Researcher: The target is a chemotaxis protein, or possibly one domain of it, and the binder is a 79-residue minibinder.

Target sequence: MRFPDDPYLDYGLIDEGIKYLKFRVDEQDFGVELEKVIEITGNQEIIFIPELPTYSKGIINLRGKIIPIIDMRLRLKKDELMTTNCMYIVVTEIKDLVVGFVVDRVDDIVSLEKSKISPPPRVTIEYSDYFVSGVGELEGKIITLLDLEKLLTDKDEVLIDELINGFDCTIM

Starting binder: SEEQRRIMREIKRLTRQLKRELRRLRREYPNIDSQAFDDFFDLLQSFIDGGQLEQALIIIELMRFRFRRFVERVRRAAQ

Folding the sequences together gives this model.
């Protein structure tokens, strides 16, 4: 009987859909591919770094790793007067870079079949539409799916890489 | 509350399961780098202690998702 010899084979019958982390920024629900999510944390001291873009709050030191932080409300140009003391940081991997995103609330992990994902809007009505990879529907509710790679500009990637290398490595 | 007690029971069940499976994996592959899961358990506990049970449930679900991917990588590397 083969299955008793492989205890890891039954990690659940996974839905055929793509898994997303659902979270909230301002009054809107967003999703990112769970495969890109490394960790969710909170209660971290963010250290301001003036060289980082204006939508960055700085860096955190997470168990000795320096992780740059992007404020998702600022990145999507939501109402700045409604800034919150957000307690949630979604740590992700984007093109071999580890980056944390501050969000208002983390809500759920959901599965969306590809047939339930519509393409992004062809006309950008809001600034945040630029970062949309698709629109999902689950139980009659809309989830705006973000393309994490679009949240970092080429300049951002260079600045982050230089910061981390300068922080961790001294040229000898 | 009754809802919080239900969530806490589910967190405990999933955590015990993951710890057992991680222990078995570590016995089968003694040289793997699995420290991240110990860090995850510490993080999970901090959310539980802070009363953030709904978020703690999301964290354990993420941990299980990442554990499945980790097992696949470990076994592929061992072939």

What does the site look like?

Modeller: One part centres on the target's Y8 and Y11. Another runs from its L34 to G42, with R63, Y88 and the strand V106 to I109 nearby. The structures and binding outcomes here all come from computation rather than measurement.

Researcher: Each mutant is made from the best design so far, the incumbent, and compared with it. Is predicted binding worse or better with E21D?

Modeller: Better, so it becomes the incumbent. The glutamate in helix 1 rests against target Y8. The shorter aspartate keeps that contact and also touches and hydrogen-bonds to target Y11, which binder Q17 and L18 now meet too. The shorter side chain may let the helix settle against both tyrosines.

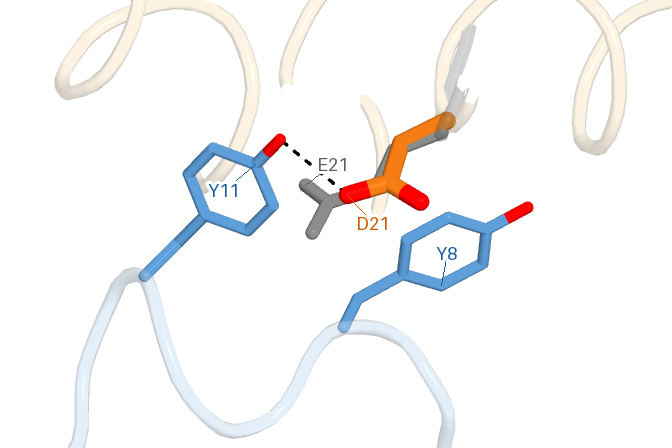
E21D, with the old side chain in gray, the new one in orange, and target Y8 and Y11 in blue. Dashes in these pictures mark polar contacts in a single prediction; the text goes by what most predictions agree on, which may be fewer bonds.

Researcher: Consider F47S. Does it raise, lower or preserve modelled binding?

Modeller: Lowers it sharply. The ring in helix 2 lies against target T41 and Y88, whereas serine holds no steady contact. Binder Q52 also loses its hydrogen bond to target Y88. Serine is probably too small to cover this patch.

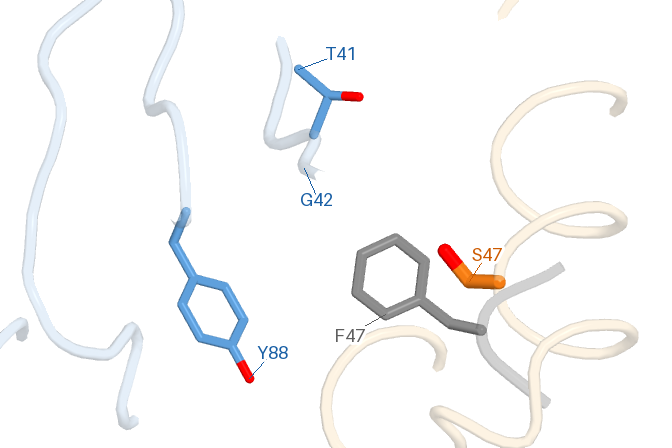
F47S with target T41, G42 and Y88.

Researcher: Is expected binding lower or higher after R64L?

Modeller: Neither; essentially the same, so R64 stays. Both side chains lean on target Y11 from helix 3, suggesting that this contact needs no positive charge.

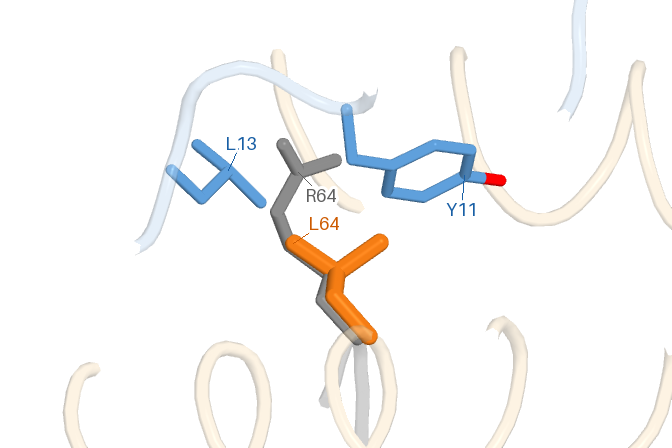
R64L with target Y11 and L13.

Researcher: Is computed binding worse or better with L62F?

Modeller: Far worse. This helix 3 leucine nestles among target L34, V37, E39 and I40. With phenylalanine, the binder cannot be placed reliably. The larger, rigid ring may not fit the space.

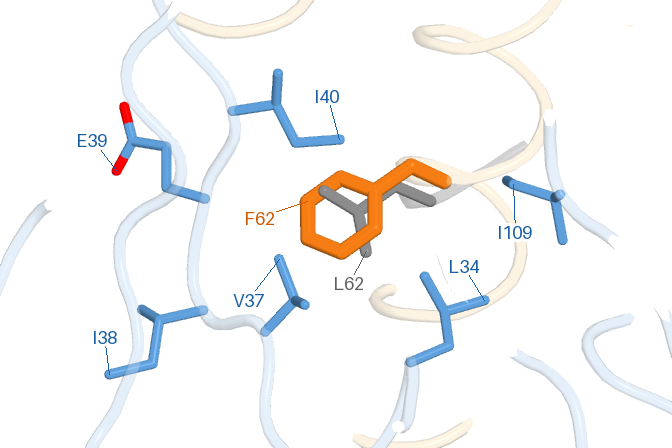
L62F with target L34, V37, I38, E39, I40 and I109.

Researcher: Take D21L. Does it raise, lower or preserve predicted binding?

Modeller: Preserves it, and D21 stays. Leucine still touches target Y8 but gives up Y11, hydrogen bond included. That bond therefore seems dispensable, and the earlier gain may owe more to removing glutamate.

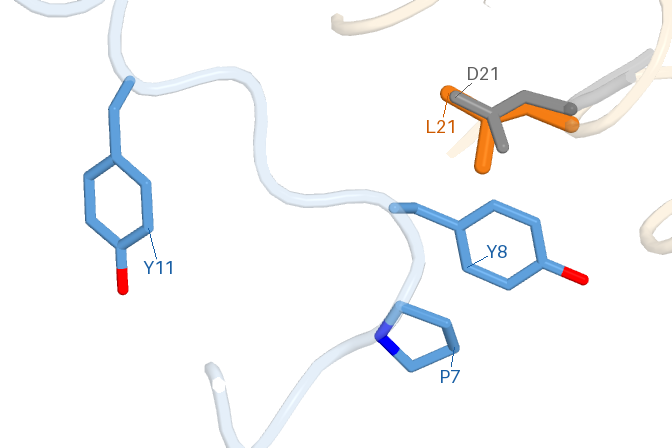
D21L with target P7, Y8 and Y11.

Researcher: Is modelled binding lower or higher after R66M?

Modeller: Much lower. From helix 3, the arginine hydrogen-bonds to the backbone of target V37 and I38 and lies against I38. The mutant has no dependable bound structure. Methionine is long but cannot donate those bonds, a likely cause.

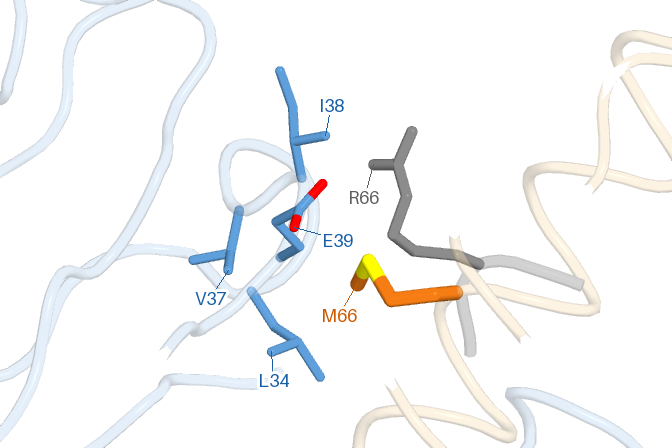
R66M with target L34, V37, I38 and E39.

Researcher: Is binding expected to be worse or better with Q17M?

Modeller: Neither; about unchanged, so Q17 remains. The helix 1 glutamine touches target Y11 and shares a backbone hydrogen bond with it, while methionine only grazes it. Those contacts apparently add little.

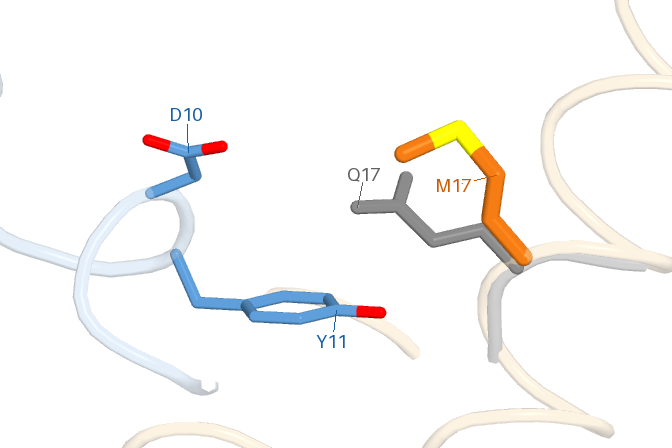
Q17M with target D10 and Y11.

Researcher: Consider I59F. What does it do to predicted binding?

Modeller: Lowers it greatly. The isoleucine in helix 3 only brushes target I40, yet the mutant finds no convincing position on the target. The contacts don't explain this, though a ring might disturb the binder's own packing.

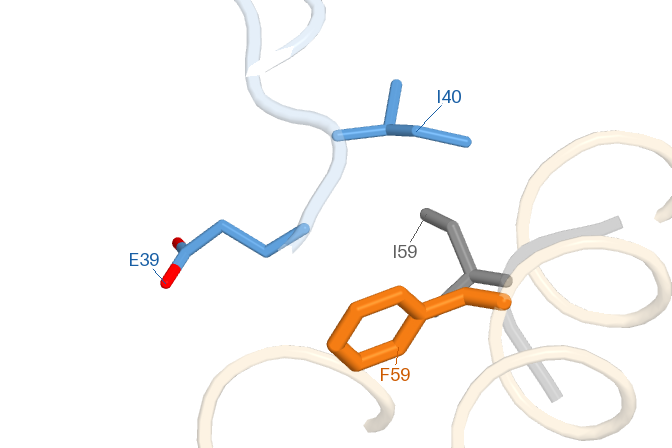
I59F with target E39 and I40.

Researcher: Is computed binding lower or higher after F47D?

Modeller: Lower. Like serine, aspartate fails to keep the ring's contacts with target T41 and Y88. The salt bridge from binder D39 to target R63 goes too. Small polar residues seem poor substitutes for a broad hydrophobic surface here.

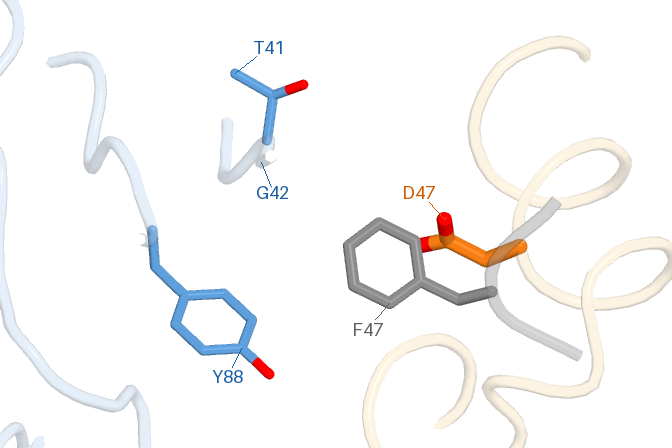
F47D with target T41, G42 and Y88.

Researcher: Is predicted binding worse or better with R66L?

Modeller: Far worse, with no trustworthy bound arrangement. Leucine, like methionine, offers nonpolar bulk but no side-chain donor, which supports the inference that arginine's bonds to the target backbone matter.

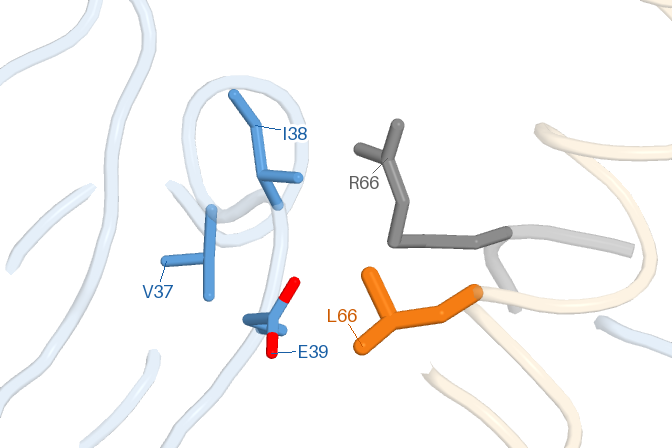
R66L with target V37, I38 and E39.

Researcher: Does Q17T raise, lower or preserve modelled binding?

Modeller: Preserves it, and the incumbent stands. Threonine retains the backbone hydrogen bond with target Y11 without glutamine's packing. Taken with methionine, this suggests a tolerant position.

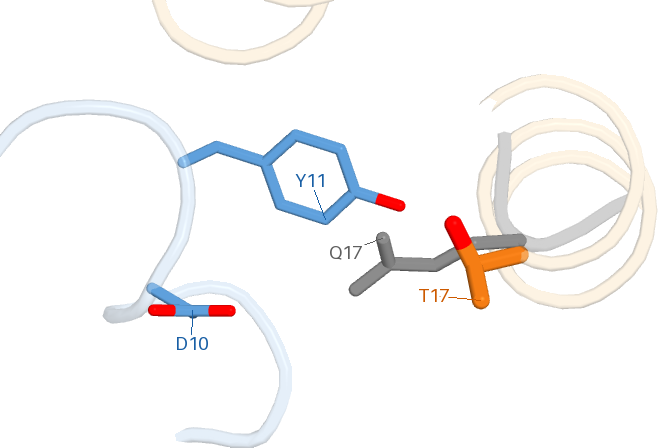
Q17T with target D10 and Y11.

Researcher: Is expected binding lower or higher after L25R?

Modeller: Lower. The helix 1 leucine presses against target Y8 and makes a backbone hydrogen bond with it. Arginine has no lasting contact, and binder Q17 and L18 let go of target Y11. Nonpolar packing here may help seat the whole stretch of helix.

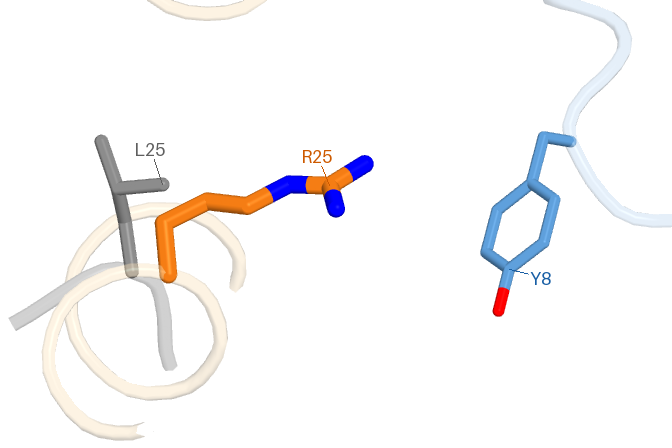
L25R with target Y8.

Researcher: Is computed binding worse or better with F40R?

Modeller: Far better, and this is the new incumbent. The phenylalanine in helix 2 sits against the acidic target E39, while arginine forms a salt bridge with it. Binder R66 also gains a hydrogen bond to the backbone of target E35 and stops packing against I38. A positive side chain plausibly suits this acidic spot better than a hydrophobic ring.

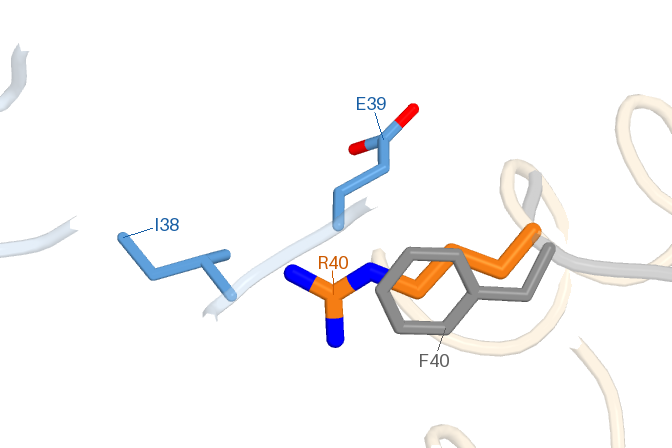
F40R with target I38 and E39.

Researcher: Consider R40K. Does it raise, lower or preserve predicted binding?

Modeller: Lowers it. Lysine touches target E39 without the salt bridge, and binder R66 trades its bond to target E35 back for contact with I38. Charge alone seems insufficient; arginine's reach and broad, flat tip may matter.

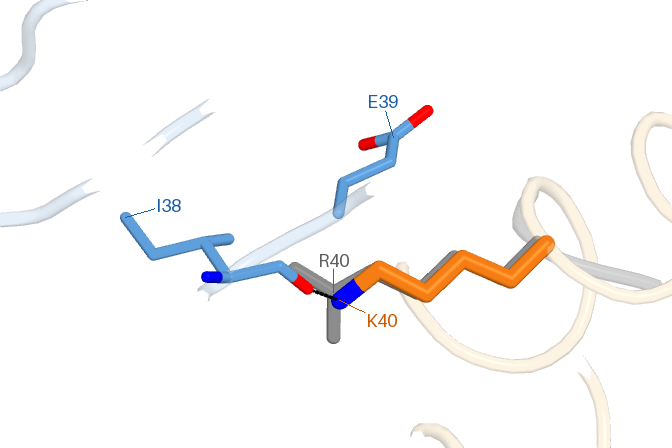
R40K with target I38 and E39.

Researcher: Is modelled binding lower or higher after D21Y?

Modeller: Neither; much the same, so D21 is kept. Like leucine, tyrosine holds on to target Y8 and loses Y11. The salt bridge from binder R40 to target E39 also disappears, so it may not be the whole reason for arginine's advantage.

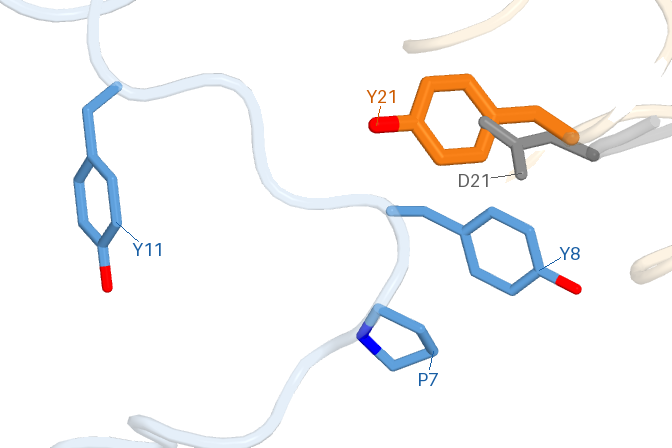
D21Y with target P7, Y8 and Y11.

Researcher: With R40 in place, is predicted binding worse or better with F47S?

Modeller: Far worse again. Serine loses the contacts with target T41 and Y88, this time with no losses elsewhere, which points more directly to the ring's own packing.

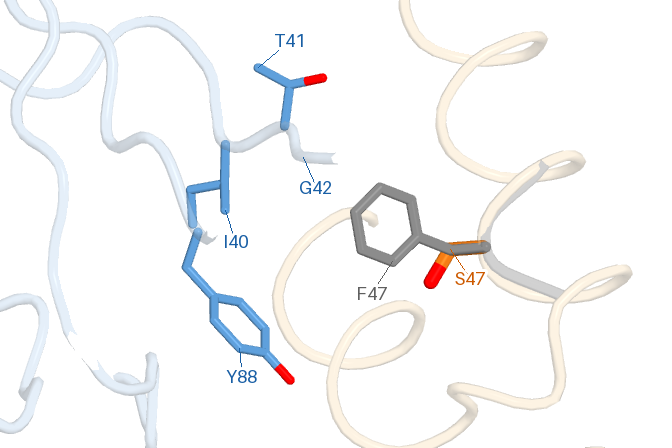
F47S with target I40, T41, G42 and Y88.

Researcher: Take E28R. Does it raise, lower or preserve expected binding?

Modeller: Preserves it, and E28 stays. This helix 1 glutamate hydrogen-bonds to target Y8. Arginine finds no stable partner on the target, and binder R24 slips off target P7. Neither lost contact appears essential.

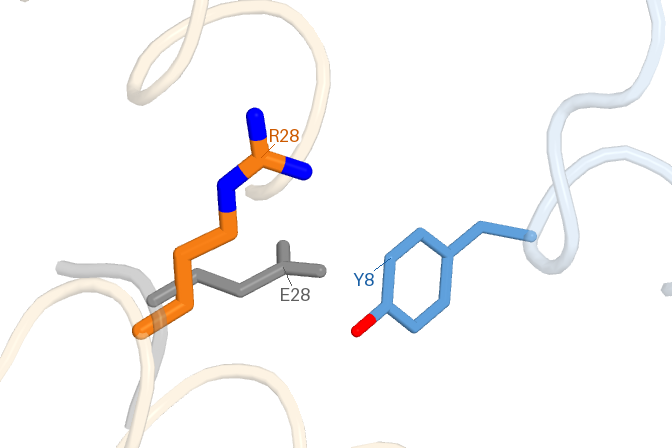
E28R with target Y8.

Researcher: Is computed binding lower or higher after L43N?

Modeller: Higher, making this the incumbent. The leucine in helix 2 rests on target E39 and T41. Asparagine still touches T41 and adds hydrogen bonds to it and to the backbone of target I40. Its amide seems to satisfy polar groups along that strand, enough to outweigh losing the salt bridge from binder R40 to target E39.

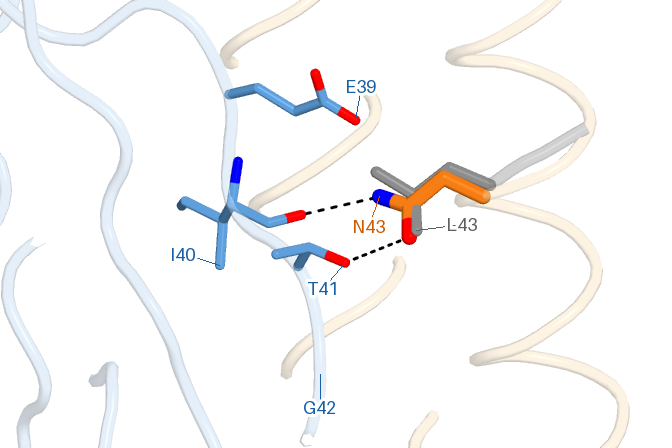
L43N with target E39, I40, T41 and G42.

Researcher: Which design comes out best overall?

Modeller: The one carrying E21D, F40R and L43N. It is predicted to bind far better than the start, and its interface is modelled with confidence.

Its sequence: SEEQRRIMREIKRLTRQLKRDLRRLRREYPNIDSQAFDDRFDNLQSFIDGGQLEQALIIIELMRFRFRRFVERVRRAAQ

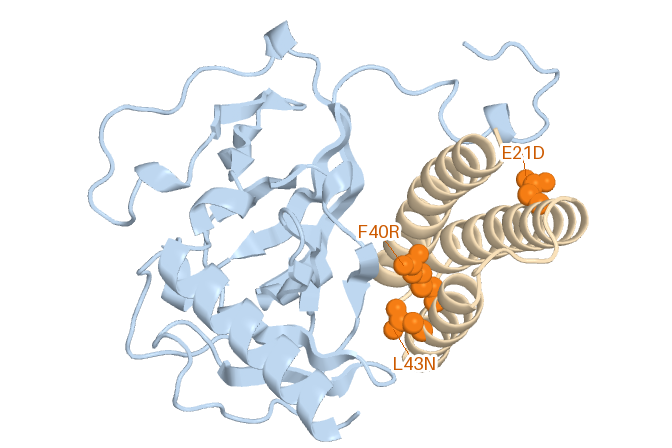
The whole final complex, with the target in pale blue, the binder in pale orange, and the side chains from E21D, F40R and L43N as orange spheres.

Researcher: What does this target want from a binder?

Modeller: The predictions favor well-fitted hydrophobic side chains at three binder positions: L25 on target Y8, F47 on target T41 and Y88, and L62 among target L34, V37 and I40. Along the target's E35 to T41 stretch, they favor hydrogen-bond donors: binder R66 and N43 reaching the backbone, and R40 beside target E39. Binder positions 17, 28 and 64 tolerate the substitutions tried, and at 21 aspartate, leucine and tyrosine fare alike.

They argue against small polar residues at 47, phenylalanine at 59 or 62, nonpolar replacements at 66, arginine at 25, glutamate at 21, and lysine or phenylalanine in place of arginine at 40.